# A Nanobody Against Mycoplasma pneumoniae Hypoxanthine-Guanine Phosphoribosyltransferase

We begin with a phenylalanine. It sits on a strand of our target, the purine salvage enzyme hypoxanthine-guanine phosphoribosyltransferase from Mycoplasma pneumoniae, and all three CDR loops of our starting nanobody reach its side of the protein and touch it. Every structure and outcome we will see is a computer prediction, with no measurement behind it.

Here is the target: MGIKSIIIDQKQVEAGCNAALKWCNEHFAGKQVIVLGILKGCIPFLGKLISQFTFDLQLDFVAVASYHGGSRQQEAPKIVLDMSHDPKGKDILLIEDIVDSGRSIKLVLDLLHTRKAKSVILVSFIEKLKPREADIKVDYSCFKNQDEFLVGFGLDYQGFYRNLPYVGVFDPEDN

And here is the starting nanobody: EVQLVESGGGVVQPGGSLRLSCVASRITVSDYAMAWYRQTPGNQRDWLATILSPGSTAYADSVKGRFTVSRDNAKNTVYLQMNSLRPEDTALYYCRDVDNGYWGQGTLVTVSS

Computed backbone of the complex, before any changes:
């Protein structure tokens, strides 16, 4: 078993999505945008938003996986599915489920910078409350969380729970 | 220990207005999504309004246009302004720190003539 408590219930998920939607529509009004989702976790959040965006957009995705290098102890993120549209000169709306360490985000931001995107706006469903670790700035977050292990609404444990319509605190060792 | 203390409830006539306050301790209200719920006897708590950390707001359809959620960061306080009150708004009103799952004790609002 493992879900100890529901912290962001289904109604709050809807409220957060509606507020993020309004923010994005106002911020990107009159612009042509690449909406870039970070798979797989972005899907529930992006799914609540995408059909309600009022600006011109191309939808795209990128997937990042953790990788254990042979002689290295640290995990290094690696692009395992690249975006298909050219971001050069484009305004980018980057959609993430949660910003924690920022390692995956940093890789994607660096990629977009190298490819000369005009601007990148990062919108996350959840932002962990941590000291600023690098030059990672979250431009909008629906919710902030201290330091709990979370599942639901795109957040997973071993690929499970992404489909929950809420966010809960999870204990992997609870049986 | 996080505490959320609601106040401002009372008896009001239909069509009247009331302002609820939620004073927080041990958290900073601007760091978290803060929400108002209400509960009638025998029912689940119903969500009403949320103010997110960035300041964005969202409302349940039943209160949109009549209720306004706001906050005063200097006082570490969240407000619910309730206008055009109806008898069906009679309930126990709760403040919630959504992100961390904390609830206040509630304040009673009675709308009757």
């Amino acid at each position: 078993m493992g879900i100890k408590s529901i912290i962001i219930d289904q109604k709050q998920v809807e409220a957060g999505c509606n507020a993020a939607l309004k923010w994005c529509n106002e911020h990107f009004a009159g612009k042509q945008v690449i909406v870039l989702g970070i798979l797989k976790g972005c899907i529930p959040f992006l799914g609540k938003l995408i059909s309600q965006f009022t600006f011109d957009l191309q939808l795209d995705f990128v997937a990042v996986a953790s990788y254990h290098g042979g002689s290295r102890q640290q995990e290094a993120p690696k692009i395992v599915l690249d975006m298909s549209h050219d971001p050069k000169g484009k305004d980018i709306l980057l959609i993430e489920d949660i910003v924690d360490s920022g390692r995956s985000i940093k890789l994607v931001l660096d990629l977009l910078h190298t490819r000369k995107a005009k601007s990148v706006i990062l919108v996350s469903f959840i932002e962990k409350l941590k000291p600023r670790e690098a030059d990672i700035k979250v431009d909008y977050s629906c919710f902030k969380n201290q330091d709990e292990f979370l599942v639901g609404f795109g957040l997973d444990y071993q690929g499970f729970y992404r489909n929950l319509p809420y966010v809960g605190v999870f204990d992997p060792e609870d049986n | 220990e996080v505490q959320l203390v609601e106040s401002g409830g009372g008896v009001v006539q239909p069509g009247g207005s009331l302002r609820l306050s939620c004073v927080a301790s041990r958290i900073t209200v601007s760091d978290y999504a803060m929400a108002w719920y209400r509960q009638t006897p025998g029912n689940q708590r119903d969500w009403l309004a949320t103010i997110l950390s960035p300041g964005s707001t969202a409302y349940a359809d039943s209160v949109k246009g009549r209720f306004t959620v706001s906050r005063d960061n200097a006082k570490n306080t969240v407000y619910l302004q309730m206008n055009s009150l109806r008898p069906e708004d009679t309930a126990l009103y709760y403040c919630r720190d959504v992100d961390n799952g904390y609830w206040g004790q509630g304040t009673l609002v009675t709308v009757s003539s």

Numbering runs sequentially along each chain, without an antibody scheme. Our phenylalanine is the target's F143, and the binder's A33, L52 and V98 gather around it. Next door, the target helix running through K11, Q12, A15, G16 and A19 meets CDR2 and the framework, with the binder's Y37 and T50 both hydrogen bonding to Q12. CDR3 reaches the target backbone at I7 and K144.

Each design makes one substitution in the current lead, which at first is this starting sequence.

## 1. S56->D

In CDR2, S56->D is predicted to be beneficial. The serine rests against A19 on the target helix, and the aspartate does the same while adding a negative charge. Elsewhere, the binder's Y32 picks up the target's K144. Meanwhile, the binder's W47 leaves A15, its V98 leaves F143, and its R96 loses a salt bridge to D9. These shifts do not readily explain the gain, but the design becomes the current lead.

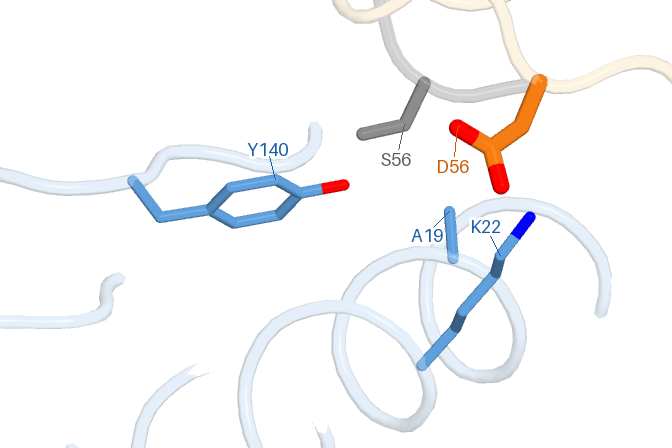
S56->D near the target's A19, K22 and Y140, with the old side chain in gray, the new one in orange and target residues in blue. The close-ups each come from a single predicted structure, whose polar contacts are dashed; only those that persist from model to model count as bonds in the text.

## 2. G101->E

Moving to CDR3, we find that G101->E is predicted to be strongly deleterious. The glycine only grazes the target's I7, and with glutamate there the complex can no longer be placed reliably. Glycine allows backbone shapes that other residues find costly, so the loop may depend on that freedom. The added charge may also be unwelcome.

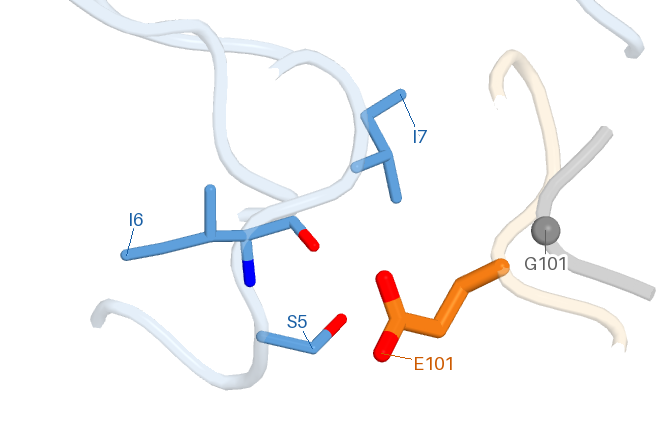
G101->E with the target's S5, I6 and I7.

## 3. D99->Y

D99->Y, also in CDR3, is predicted to be highly deleterious. The aspartate lies against the target's F143 and K144 and hydrogen bonds to the K144 backbone, while its own backbone bonds to N145. Tyrosine gives no dependable model of the complex. An aromatic ring might seem a natural partner for F143, but it is probably too large for a spot where the two backbones come so close.

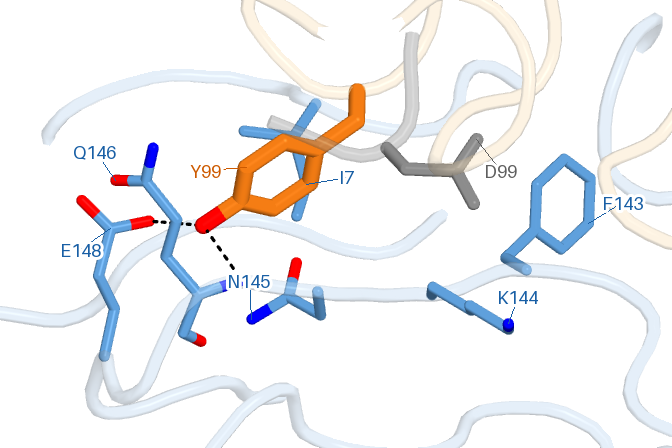
D99->Y with the target's I7, F143, K144, N145, Q146 and E148.

## 4. D56->L

For D56->L, the prediction is sharply deleterious. The aspartate touches the target's A19, whereas leucine leaves the binder's position uncertain. Alanine is nonpolar, but that alone does not make its neighbor a good place for a hydrophobic group. Since serine and aspartate both fit, this position seems to prefer something short and polar. We keep D56.

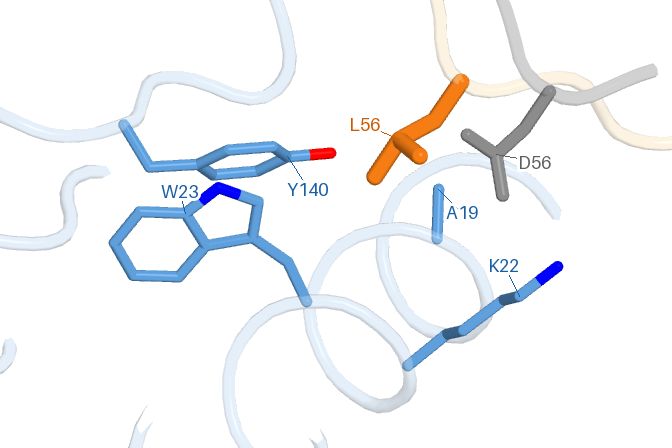
D56->L with the target's A19, K22, W23 and Y140.

## 5. V98->L

The CDR3 substitution V98->L is predicted to be severely deleterious. Valine nestles against the target's I8 and Q12, and no convincing complex emerges with leucine. Both are hydrophobic, but leucine is a carbon larger and branches farther from the backbone. That suggests a snug space where shape matters as much as chemistry.

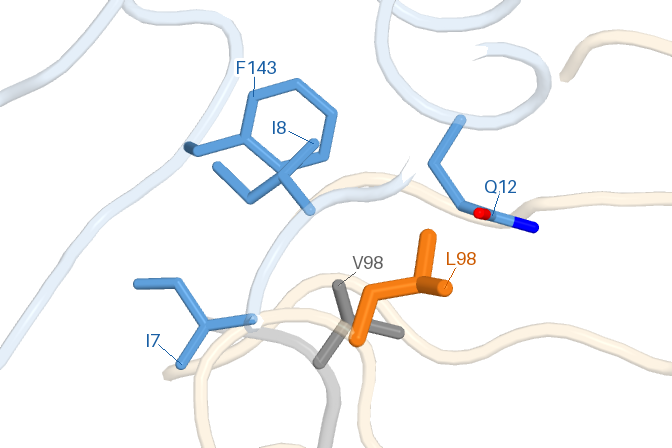
V98->L with the target's I7, I8, Q12 and F143.

## 6. D99->V

D99->V is predicted to be neutral. Valine gives up the aspartate's hydrogen bonds to the target's K144 and N145, and instead makes nonpolar contact with I8, F143 and N145. The new packing may roughly repay the lost bonds, which tells us that a charge is not essential here. The current lead keeps its aspartate.

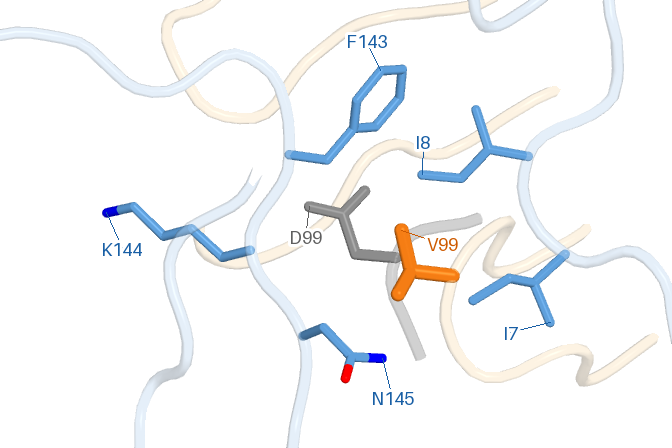
D99->V with the target's I7, I8, F143, K144 and N145.

## 7. P54->S

Back in CDR2, P54->S is predicted to be deleterious. The proline ring leans on the target's Y140, and with serine the docking becomes uncertain. Proline offers an aromatic neighbor a nonpolar surface and also restrains its own loop. Serine does little of either, and either loss could matter.

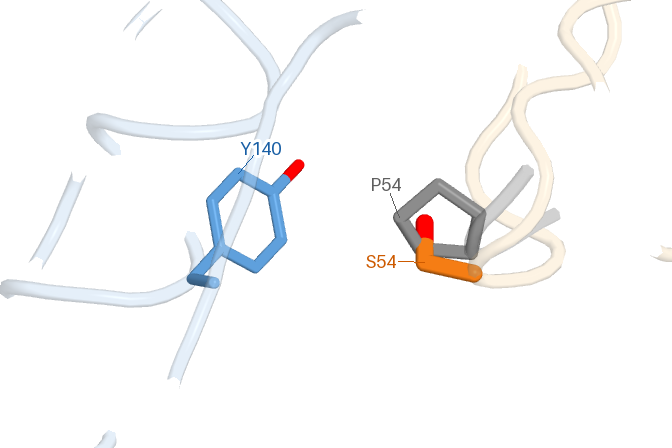
P54->S with the target's Y140.

## 8. D99->H

With D99->H, the predicted effect is strongly deleterious. Histidine can form hydrogen bonds, yet it yields no trustworthy complex to replace the one in which aspartate engages the target's F143, K144 and N145. Set beside the tyrosine and valine results, this points to size: both rings fare badly, while the compact valine is tolerated.

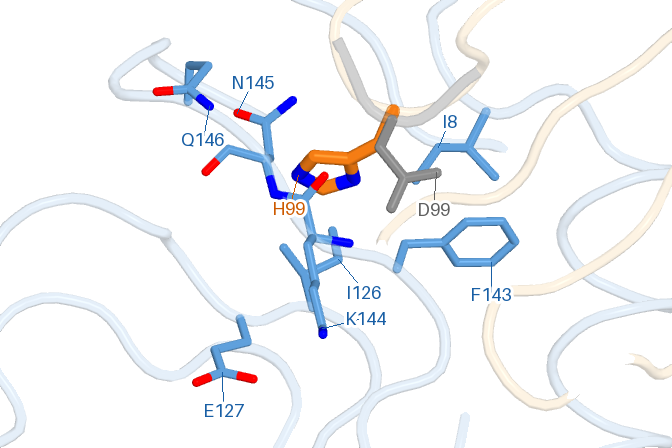
D99->H laid onto the earlier design's pose, with the target's I8, I126, E127, F143, K144, N145 and Q146.

## 9. P54->D

P54->D is predicted to be very deleterious. Proline's contact with the target's Y140 again gives way to an unresolved binding arrangement. Like serine, aspartate removes the ring, and it also puts a second negative charge close to the binder's own D56. That might be why it costs more than serine does.

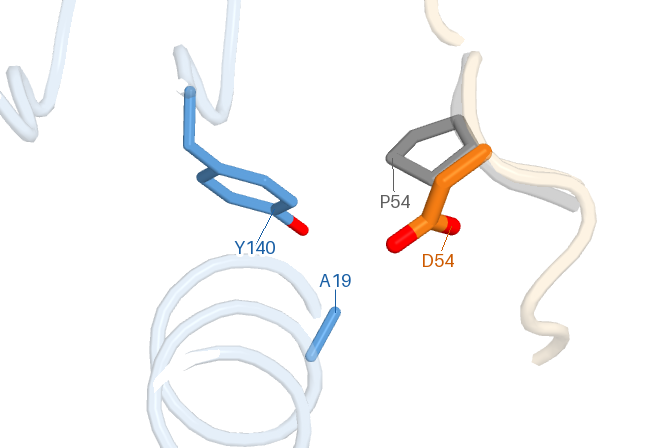
P54->D laid onto the earlier design's pose, with the target's A19 and Y140.

## 10. R96->K

At the base of CDR3, R96->K is predicted to be beneficial. Arginine hydrogen bonds to the backbone of the target's I7, and lysine keeps both that bond and the positive charge. The contacts alone do not account for the improvement. Perhaps, with the D9 salt bridge already gone, a slimmer side chain does the remaining job more comfortably. The current lead now carries D56 and K96.

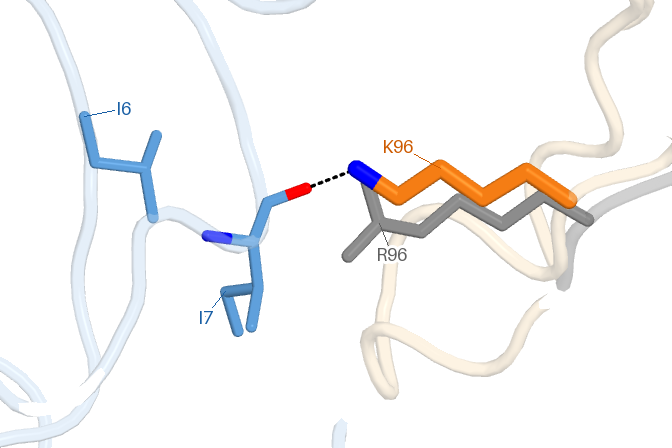
R96->K with the target's I6 and I7.

## 11. G101->R

The prediction for G101->R is deleterious. Where glycine hardly reaches the target's I7, arginine lies against it and forms a salt bridge with E148. But the binder's K96 loses its bond to the I7 backbone, and its V98 loses contact with I8. The new interactions appear to come at the expense of more useful ones. The acidic E148 may explain why arginine is less damaging than glutamate, though neither matches glycine.

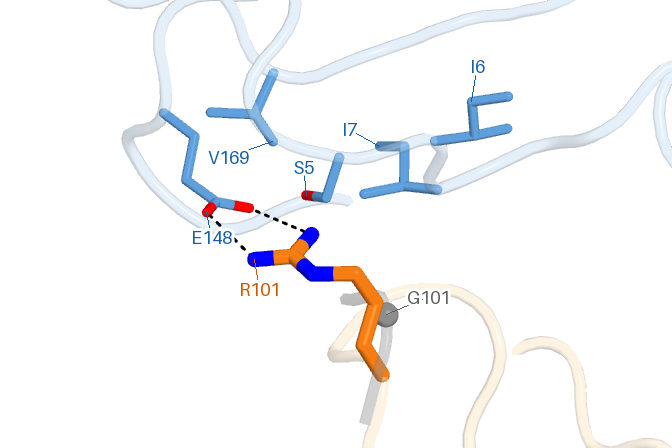
G101->R with the target's S5, I6, I7, E148 and V169.

## 12. K96->M

K96->M is predicted to be markedly deleterious. Lysine donates a hydrogen bond to the target's I7 backbone, and the methionine design has no well-defined placement. Methionine is similarly long and flexible, but has neither a charge nor a side-chain donor. Arginine and lysine have both, so the chemistry at the tip is probably what counts.

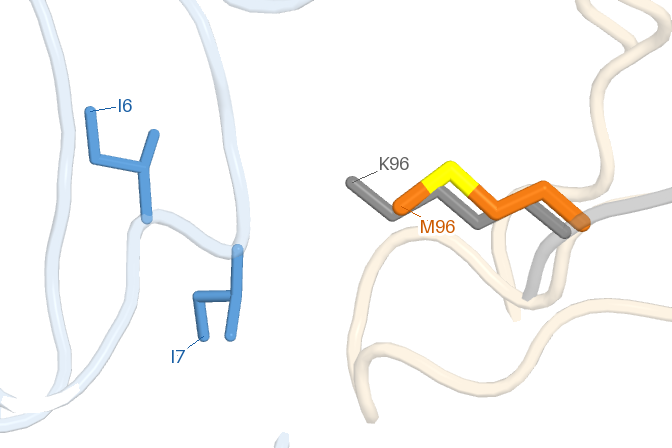
K96->M with the target's I6 and I7.

## 13. D99->N

D99->N is predicted to be deleterious. Asparagine preserves the contacts with the target's F143 and K144, along with the hydrogen bonds to K144 and N145, so the contacts leave the loss unexplained. Aspartate's charge might help near K144, although the valine result shows that an uncharged residue can do equally well.

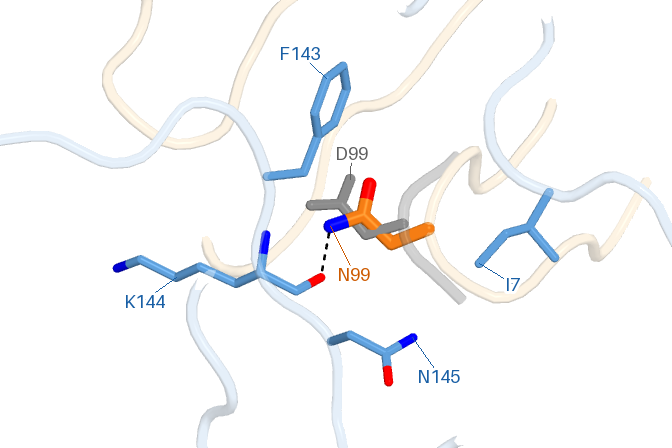
D99->N with the target's I7, F143, K144 and N145.

## 14. D99->G

D99->G is predicted to be strongly beneficial. With the side chain gone, this position no longer touches the target's F143 or bonds to the K144 backbone, and only its own backbone hydrogen bond to N145 remains. Over in CDR1, the binder's D31 now meets the target's L129, and its Y32 gains contact with N145.

We can infer that removing the side chain, or freeing the backbone, lets the loops settle better against the target. That fits the series: rings are worst, mid-sized residues are intermediate, and glycine does best. G99 joins D56 and K96 in the current lead.

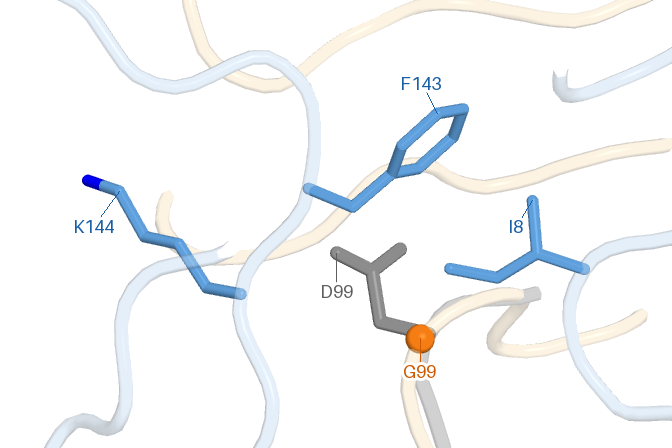
D99->G with the target's I8, F143 and K144.

## 15. A35->Q

On the CDR1 side, A35->Q is predicted to be heavily deleterious. Alanine just brushes the target's Q12, and glutamine produces no credible complex. A glutamine could in principle pair with Q12, but the binder's Y37, T50 and V98 already surround that residue. The longer side chain probably crowds them, and we keep the alanine.

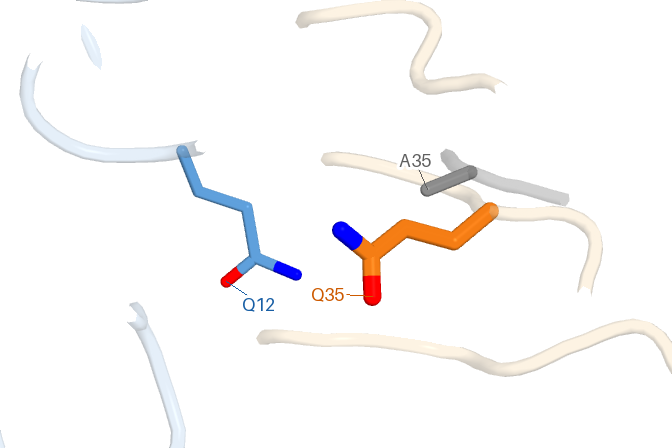
A35->Q with the target's Q12.

## What this target wants

The best design is design 14, which combines S56->D, R96->K and D99->G. It is predicted to bind far better than the starting nanobody, and its interface is modelled with confidence.

Here is its sequence: EVQLVESGGGVVQPGGSLRLSCVASRITVSDYAMAWYRQTPGNQRDWLATILSPGDTAYADSVKGRFTVSRDNAKNTVYLQMNSLRPEDTALYYCKDVGNGYWGQGTLVTVSS

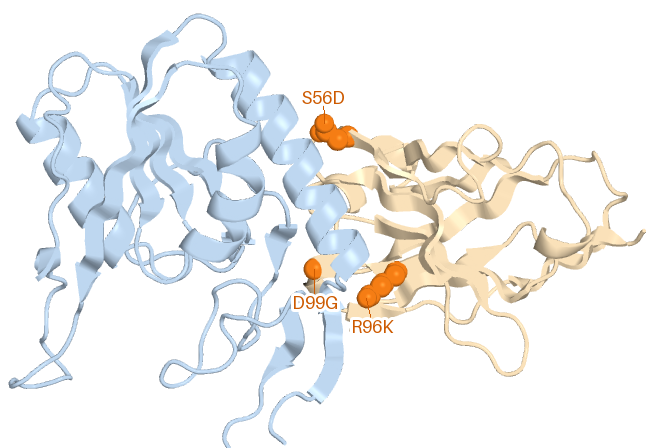
The whole final complex, with the target in pale blue, the binder in pale orange and the side chains that differ from the start as orange spheres.

The predictions favor compact hydrophobic residues around the target's F143, supplied by the binder's A33, L52 and V98. Valine also fits against I8 and Q12, where even leucine seems too much. The target's Q12 takes hydrogen bonds from the binder's Y37 and T50, with a small alanine close by at 35.

In CDR2, the models favor proline at 54 against the target's Y140 and a short polar residue at 56 beside A19, preferably aspartate. In CDR3, they favor a positively charged donor at 96 for the target's I7 backbone, with lysine ahead of arginine, and glycine at both 99 and 101. Between those glycines, the binder's N100 bonds to the target's N145 and Q146, while its D31 and Y32 cover L129, though no design tests these positions.

The predictions argue against rings at 99, polar replacements for P54, hydrophobic replacements at 56 and 96, and longer side chains at 35, 98 and 101. At this site, they favor leaving the loops room to fit over adding side chains to reach for more contacts.